# Nanobody variants against a bacterial DUF4178 domain protein

The target is a bacterial DUF4178 domain-containing protein, or possibly one domain of it. Its binding site combines strands bearing aromatic side chains, loops rich in acidic residues, and a short helical stretch.

Target sequence: MKYFKRHWNESRGDEYDSWGTSYWWFETTDQGEVIRQMEFYDTGTVLKYHEHFREDEYGGLSEVSLDIEEFESFAISRSDFESQWNTSQHMT

Starting nanobody: QVQLVESGGGLVQPGGSLRLSCVASGFTFSSSFLALMGWFRQAPGKEREGLSLIDLSGRGTTSYSDSVKGRFTISRDNAKNTVYLQMNSLKPEDTAVYYCVADLRGRRRRFDYWGQGTQVTVSS

Predicted structure:
Amino acid sequence: MKYFKRHWNESRGDEYDSWGTSYWWFETTDQGEVIRQMEFYDTGTVLKYHEHFREDEYGGLSEVSLDIEEFESFAISRSDFESQWNTSQHMT
Amino acid sequence: QVQLVESGGGLVQPGGSLRLSCVASGFTFSSSFLALMGWFRQAPGKEREGLSLIDLSGRGTTSYSDSVKGRFTISRDNAKNTVYLQMNSLKPEDTAVYYCVADLRGRRRRFDYWGQGTQVTVSS
């Protein structure tokens, strides 16, 4: 498993554009398939997706593998990912 | 504010080639690790058909439907915010309106953004 955190330096462009920019956290296979995903927006909104909650009205789990070579410089530890996953809550 | 504008359609004889362009505005390709872009078409009397996708991040991984694989090539120019579809060995059954599409938010193949379309007609 691989773990990444990367800033999306643009707003969404949809009706939730006011949420601002976001940090995206990924857990992937060694081939880049996304298993868990967190999104942290400037306003404090959090979105979380995984195998058993793949999508909602706000977005969803990435269905296209990440390019591992591109994301290498954004690598984080499993412990940092797990800590953030266990303390964050998906909005309603 | 996101806009996709296609160009390059027209009339061509069977066996001919066309290159479609899609200029995107309202976001920057070089910073978009979330974006998928691609091409769909709709022929008269048929449902919309997905043809090709390109990942705007990294190496720009591509995919193709079986109906166009080997004849069509998707590519990108990040400096110009442009995606291309090179269509070779065109057949009458390729006659359709061709749409540029984008999924900018989650790499989910759910294309919220569509161009207005460009007509491609292949006839002898």
């Amino acid at each position: 498993m691989k773990y990444f955190k990367r800033h999306w330096n643009e707003s969404r462009g949809d009706e939730y554009d006011s949420w601002g920019t976001s940090y995206w956290w990924f857990e992937t296979t060694d081939q880049g398939e996304v298993i868990r995903q967190m999104e942290f927006y400037d306003t404090g909104t959090v979105l979380k997706y995984h195998e058993h909650f793949r999508e909602d009205e706000y977005g969803g789990l990435s269905e296209v593998s990440l390019d591992i070579e591109e994301f290498e410089s954004f690598a984080i530890s499993r412990s940092d990912f797990e800590s953030q996953w266990n303390t964050s809550q998906h909005m309603t | 504010q996101v806009q996709l504008v296609e160009s390059g359609g027209g009339l061509v004889q069977p066996g001919g080639s066309l290159r479609l362009s899609c200029v995107a505005s309202g976001f920057t390709f070089s910073s978009s690790f979330l974006a998928l872009m691609g091409w769909f078409r709709q022929a008269p009397g048929k449902e919309r058909e997905g043809l090709s996708l390109i990942d705007l991040s990294g190496r720009g991984t591509t995919s193709y439907s079986d109906s166009v694989k080997g004849r069509f090539t998707i590519s990108r120019d990040n400096a110009k915010n442009t995606v291309y579809l090179q269509m070779n060995s065109l057949k009458p059954e390729d006659t359709a309106v061709y749409y540029c599409v984008a999924d900018l938010r989650g790499r989910r193949r759910r294309f919220d953004y569509w161009g207005q379309g460009t007509q491609v007609t292949v006839s002898s």

Every structure and every effect on binding described here is computed, not measured. Residues are numbered sequentially along each chain rather than by an antibody scheme. The nanobody meets the target through its loops CDR1, CDR2 and CDR3. Each candidate edits the best nanobody so far, called the parent, and is compared with it.

Candidate 1. The edit is threonine 28 to arginine in CDR1, where the threonine only grazes the target's Glu10. Predicted binding is essentially unchanged, and the starting design remains the parent. Arginine also just brushes Glu10, so placing opposite charges near each other does not guarantee a salt bridge.

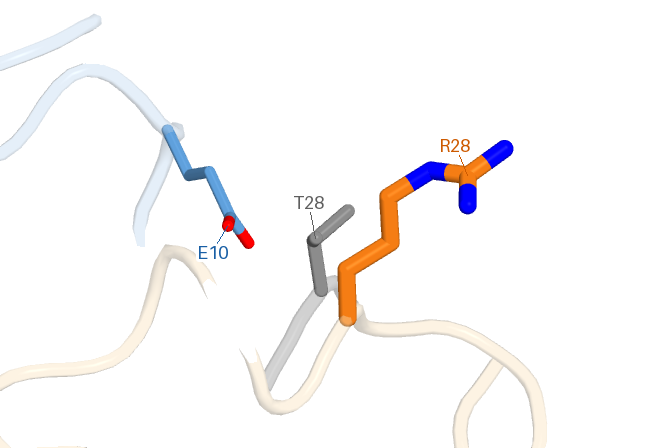
Threonine 28 to arginine beside target Glu10, with the old side chain gray, the new one orange and target residues blue. The close-ups each come from a single predicted structure, whose polar contacts are dashed; the text counts only contacts that most of the models share.

Candidate 2. In CDR3, arginine 108 to leucine replaces a residue that forms a salt bridge with target Glu55 and lies against Gly59, Gly60 and Glu63. Predicted binding is much stronger, and this candidate becomes the parent. Leucine rests against target Glu63 and Val64, and the pose shifts. The binder's Val2 now meets target Gly13 and its Thr28 hydrogen-bonds to Glu10, while its Leu34 trades Trp8 for Ser62. A compact nonpolar side chain probably suits Val64, though the new pose may contribute too.

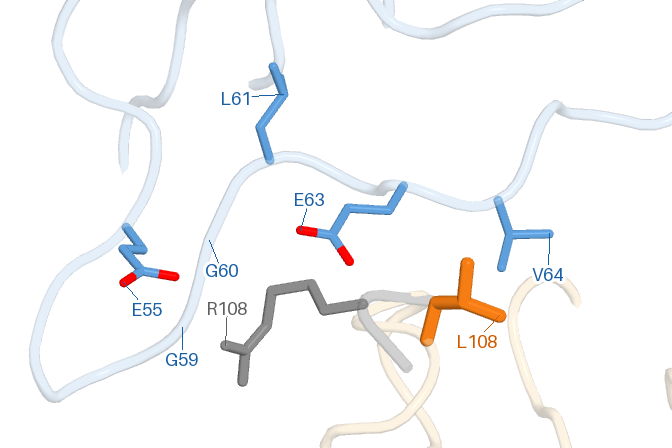
Arginine 108 to leucine, with target Glu55, Gly59, Gly60, Glu63 and Val64.

Candidate 3. Phenylalanine 27 to arginine alters a CDR1 residue in faint contact with target Glu10. The edit is expected to hurt badly and is dropped. Arginine gains a salt bridge to Glu10 and a hydrogen bond to the target's Ser11 backbone, but the binder's Thr28 loses its backbone bond to Glu10. Phenylalanine may support the loop's shape, a role the new charge pair would not replace.

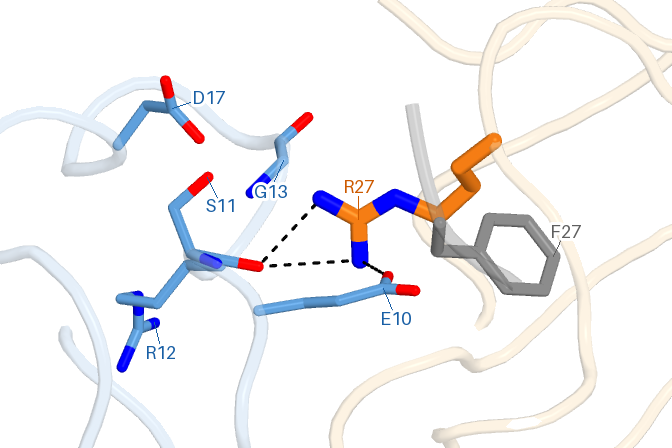
Phenylalanine 27 to arginine, near target Glu10, Ser11, Arg12 and Gly13.

Candidate 4. Threonine 28 to serine comes with arginine 105 to glycine in CDR3. The threonine hydrogen-bonds to target Glu10; the arginine lies against Trp8, Arg12 and Trp24 and forms a salt bridge with Asp14. Predicted binding is far weaker, so neither edit is kept. Both replacements make only marginal contact. Losing arginine's long chain and charge is plausibly the larger cost, but the edits are not tested separately.

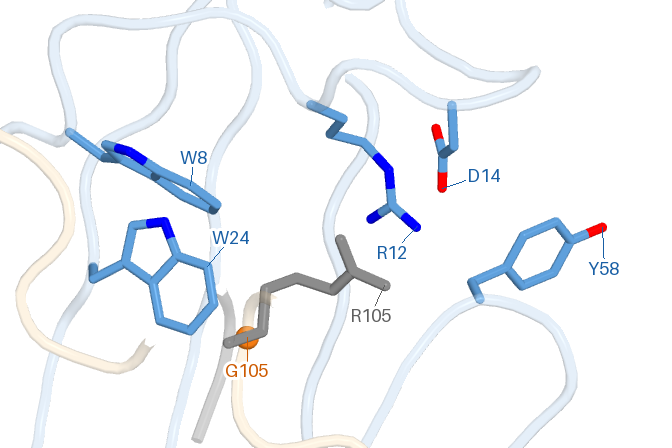
Arginine 105 to glycine, with target Trp8, Arg12, Asp14 and Trp24.

Candidate 5. Glycine 106 to phenylalanine changes a CDR3 residue whose backbone hydrogen-bonds to the backbone of target Glu63 and Val64. This is predicted to impair binding severely, and the parent stays. The pose shifts, the ring settles against target Arg12 and Gly59, and the backbone pairing disappears. Having no side chain probably lets glycine bring the main chains close together.

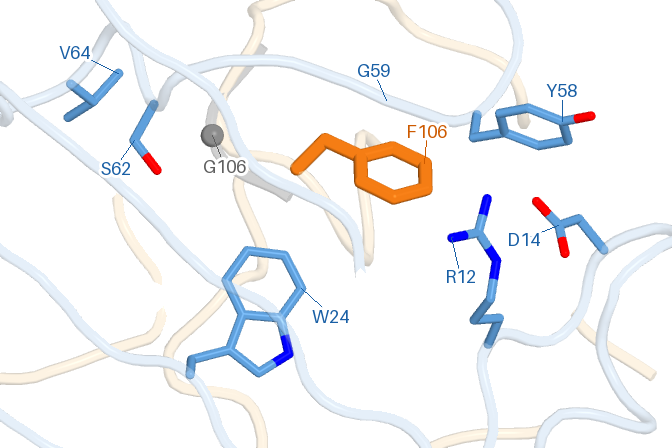
Glycine 106 to phenylalanine, among target Arg12, Gly59, Ser62 and Val64.

Candidate 6. Phenylalanine 27 to lysine is paired with tyrosine 113 to asparagine in CDR3. The phenylalanine skims target Glu10, while the tyrosine hydrogen-bonds to the Arg12 backbone and rests on Gly13 and Asp14. Together the edits are expected to hurt greatly, and both are discarded. No reliable pose emerges. Either ring may matter, although the result agrees with the cost of a positive residue at position 27 in candidate 3.

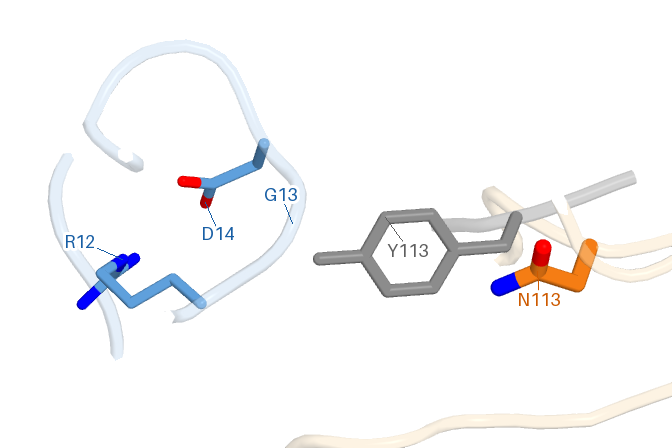
Tyrosine 113 to asparagine, beside target Arg12, Gly13 and Asp14.

Candidate 7. Arginine 110 to aspartate reverses the charge of a CDR3 residue that forms a salt bridge with target Glu55. Predicted binding stays about level, and the parent is retained. Aspartate makes no lasting contact with the target. The bridge seems dispensable, perhaps because pairing charges in water gains little, or because the binder's Arg107 also engages Glu55.

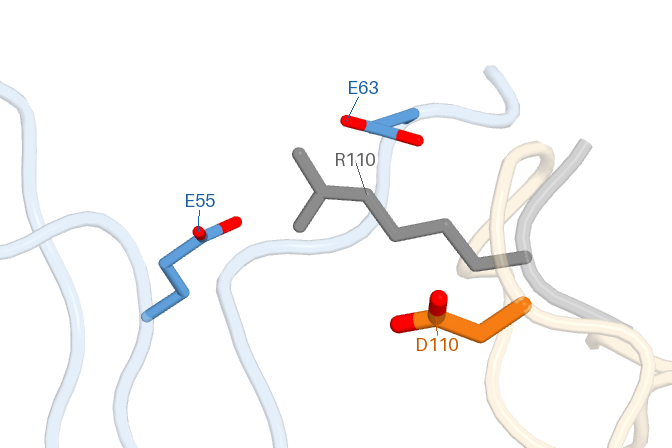
Arginine 110 to aspartate, with target Glu55 and Glu63.

Candidate 8. Threonine 28 to asparagine accompanies arginine 59 to histidine in CDR2. The threonine hydrogen-bonds to target Glu10; the arginine forms a salt bridge with Asp67 and bonds to the Ser65 backbone. Predicted binding is weaker, and the pair is set aside. Asparagine preserves the hydrogen bonding to Glu10, whereas histidine hardly reaches Asp67 and Glu69. A shorter, mostly neutral side chain may suit this acidic patch less well, though its effect is not isolated.

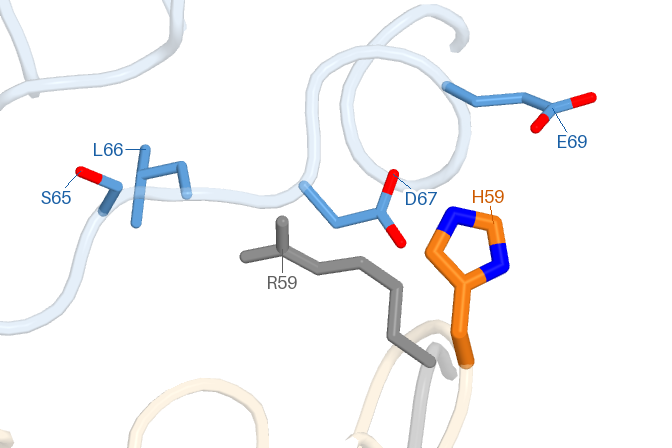
Arginine 59 to histidine, near target Ser65, Leu66, Asp67 and Glu69.

Candidate 9. The edits are phenylalanine 33 to valine in CDR1 and leucine 108 to histidine. The phenylalanine nestles among target Arg6, Trp8, Trp24, Phe26 and Phe71, and the leucine touches Glu63 and Val64. The combination is predicted to impair binding sharply and is not kept. The complex cannot be placed with confidence. Both edits could weaken nonpolar packing, so neither can be singled out.

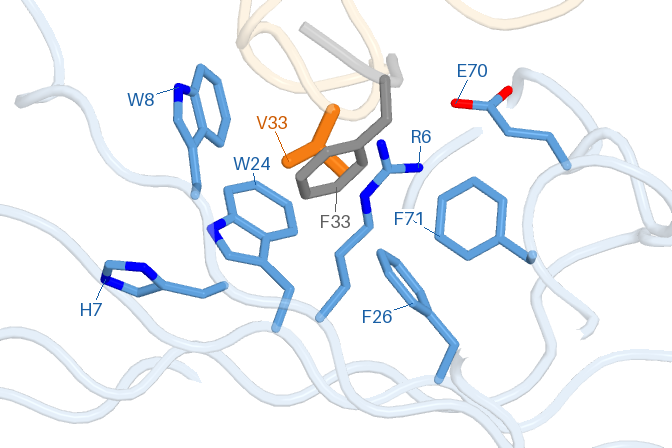
Phenylalanine 33 to valine, with target Arg6, Trp8, Trp24, Phe26 and Phe71.

Candidate 10. Phenylalanine 33 to arginine and glycine 106 to arginine alter the residue in the target's aromatic pocket and the one paired with its Glu63 and Val64 backbone. Predicted binding is much weaker, leaving the parent in place. There is no trustworthy pose to inspect. Burying a charge and crowding the backbone pairing are both plausible costs.

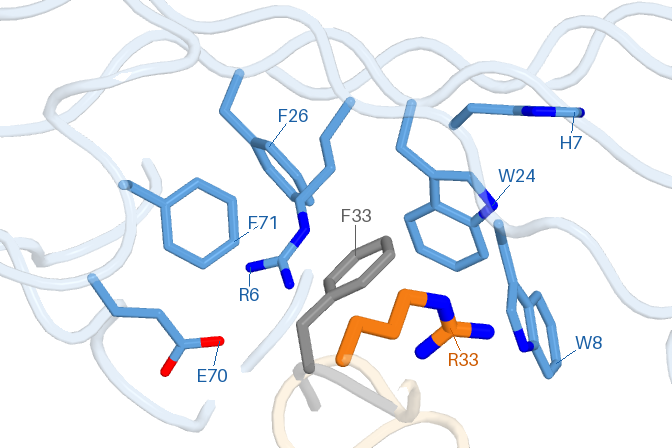
Phenylalanine 33 to arginine, laid onto the parent's pose, with target Trp8, Trp24, Phe26 and Phe71.

Candidate 11. In CDR2, aspartate 55 to valine replaces a residue that lightly touches target Val64. The edit is predicted to improve binding and joins Leu108 in the new parent. Valine packs against Val64, and the binder's Leu108 gains a backbone hydrogen bond to target Glu63. A nonpolar neighbor likely suits Val64 better than a carboxylate, which prefers to stay in water.

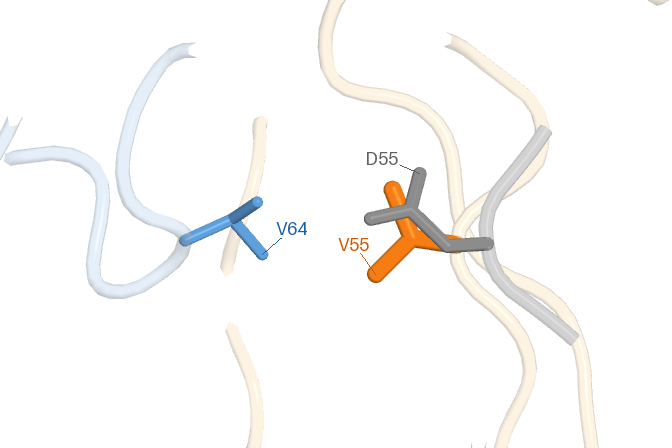
Aspartate 55 to valine, beside target Val64.

Candidate 12. Phenylalanine 33 to tryptophan is combined with glycine 106 to glutamine. In the parent, these positions fill the aromatic pocket and bond to the backbone of target Glu63 and Val64, respectively. The pair is expected to hurt severely and is dropped. No dependable pose results. Tryptophan may be too large, but replacing the glycine could account for the loss by itself.

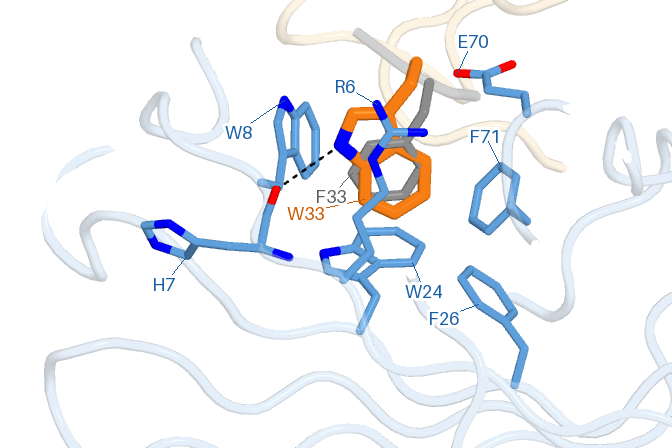
Phenylalanine 33 to tryptophan, among target Arg6, Trp8, Trp24, Phe26 and Phe71.

Candidate 13. Leucine 34 to tyrosine changes a CDR1 residue lying against target Trp24, Phe26 and Ser62. Predicted binding is far weaker, so leucine stays. The pose is too uncertain to assign new contacts. The longer, rigid ring and its hydroxyl may not fit the space leucine occupies, even with aromatic neighbors.

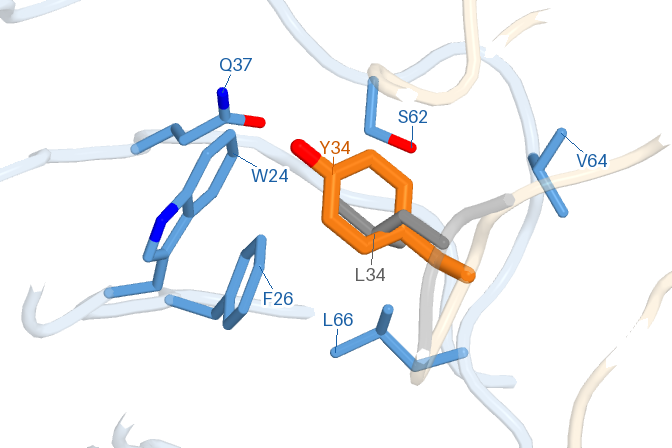
Leucine 34 to tyrosine, with target Trp24, Phe26, Gln37 and Ser62.

Candidate 14. Phenylalanine 33 to threonine, made alone, replaces the ring seated among target Arg6, Trp8, Trp24, Phe26 and Phe71. It is predicted to impair binding greatly and is not carried forward. Threonine reaches only Phe26 and Phe71, and the binder's Arg105 loses its packing against target Trp8 and Arg12. A small polar residue apparently leaves the pocket underfilled, which suggests that the ring matters in its own right.

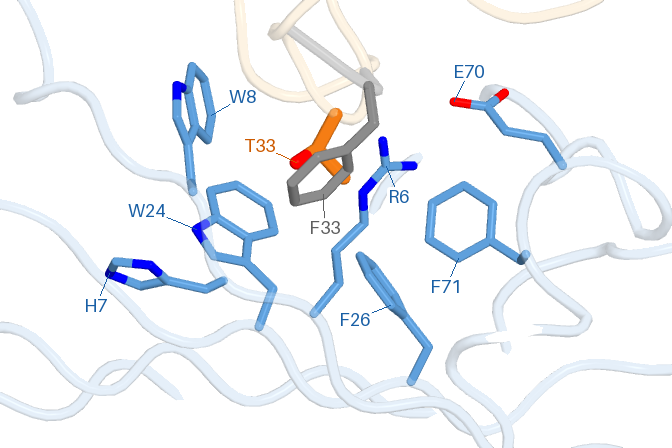
Phenylalanine 33 to threonine, with target Arg6, Trp8, Trp24, Phe26 and Phe71.

Candidate 15. Serine 30 to aspartate and leucine 36 to tryptophan both fall in CDR1. The serine has no persistent target contact, and the leucine grazes target Val64. Together they are expected to help, and both enter the parent. Aspartate just brushes target Arg6, and tryptophan likewise only skims Val64. These contacts do not explain the gain, and neither edit can be credited alone.

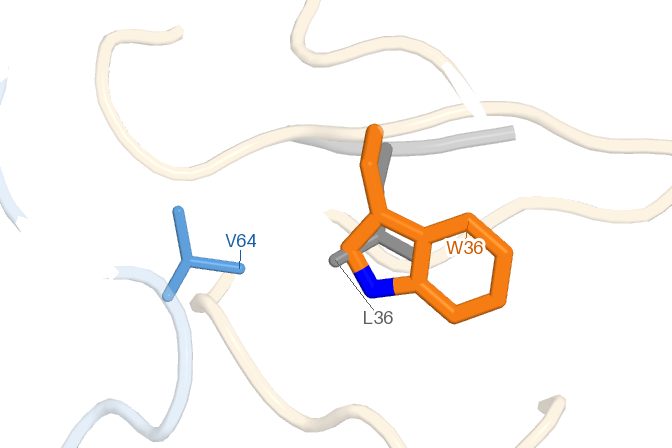
Leucine 36 to tryptophan, beside target Val64.

Candidate 16. Glycine 106 to asparagine adds a modest polar side chain where the binder's backbone pairs with target Glu63 and Val64. Predicted binding is much weaker, and the parent stands. No convincing pose is found. Since every candidate replacing this glycine fares poorly, the position probably leaves little room or needs a backbone shape that glycine adopts most easily.

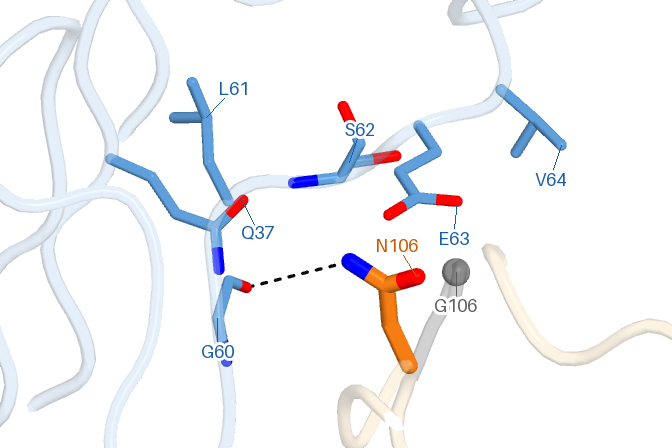
Glycine 106 to asparagine, near target Leu61, Ser62, Glu63 and Val64.

The best design is candidate 15, which carries serine 30 to aspartate, leucine 36 to tryptophan, aspartate 55 to valine and arginine 108 to leucine. Its predicted binding is far stronger than the starting nanobody's, and its interface is modelled with confidence.

Final nanobody: QVQLVESGGGLVQPGGSLRLSCVASGFTFDSSFLAWMGWFRQAPGKEREGLSLIVLSGRGTTSYSDSVKGRFTISRDNAKNTVYLQMNSLKPEDTAVYYCVADLRGRLRRFDYWGQGTQVTVSS

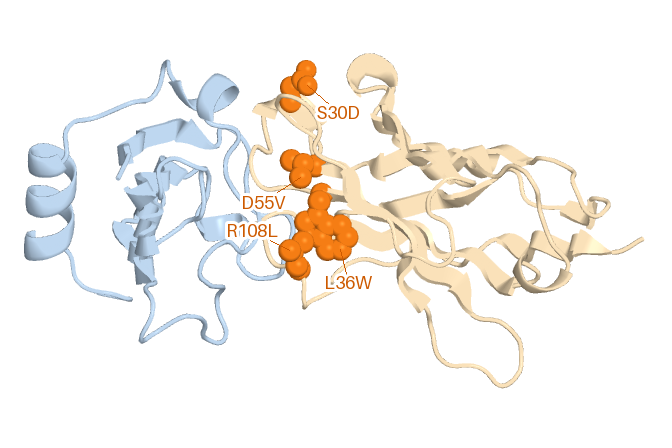
The final complex, with the target pale blue, the binder pale orange and side chains that differ from the start as orange spheres.

Against this target, the predictions favor well-fitted nonpolar contacts and close backbone pairing. On the binder, that means Phe33 in the aromatic pocket, Leu34 beside it, and Gly106 against the backbone of target Glu63 and Val64. Around Val64, they prefer the binder's Val55 and Leu108 to the original charged residues. Asp30 and Trp36 are favored as a pair, for unclear reasons.

The predictions also support keeping the binder's Phe27, perhaps for loop shape. More tentatively, since the evidence comes from paired edits, they favor its Arg105 by target Trp8 and Asp14, its Arg59 by Asp67 and Glu69, and its Tyr113 by Gly13. They disfavor a small polar residue at binder position 33, tyrosine at 34, positive charge at 27 and every side chain tried at 106. Although the site is acidic, salt bridges alone are a poor guide: in these models, gaining one can accompany weaker binding, and losing one can leave it unchanged or stronger.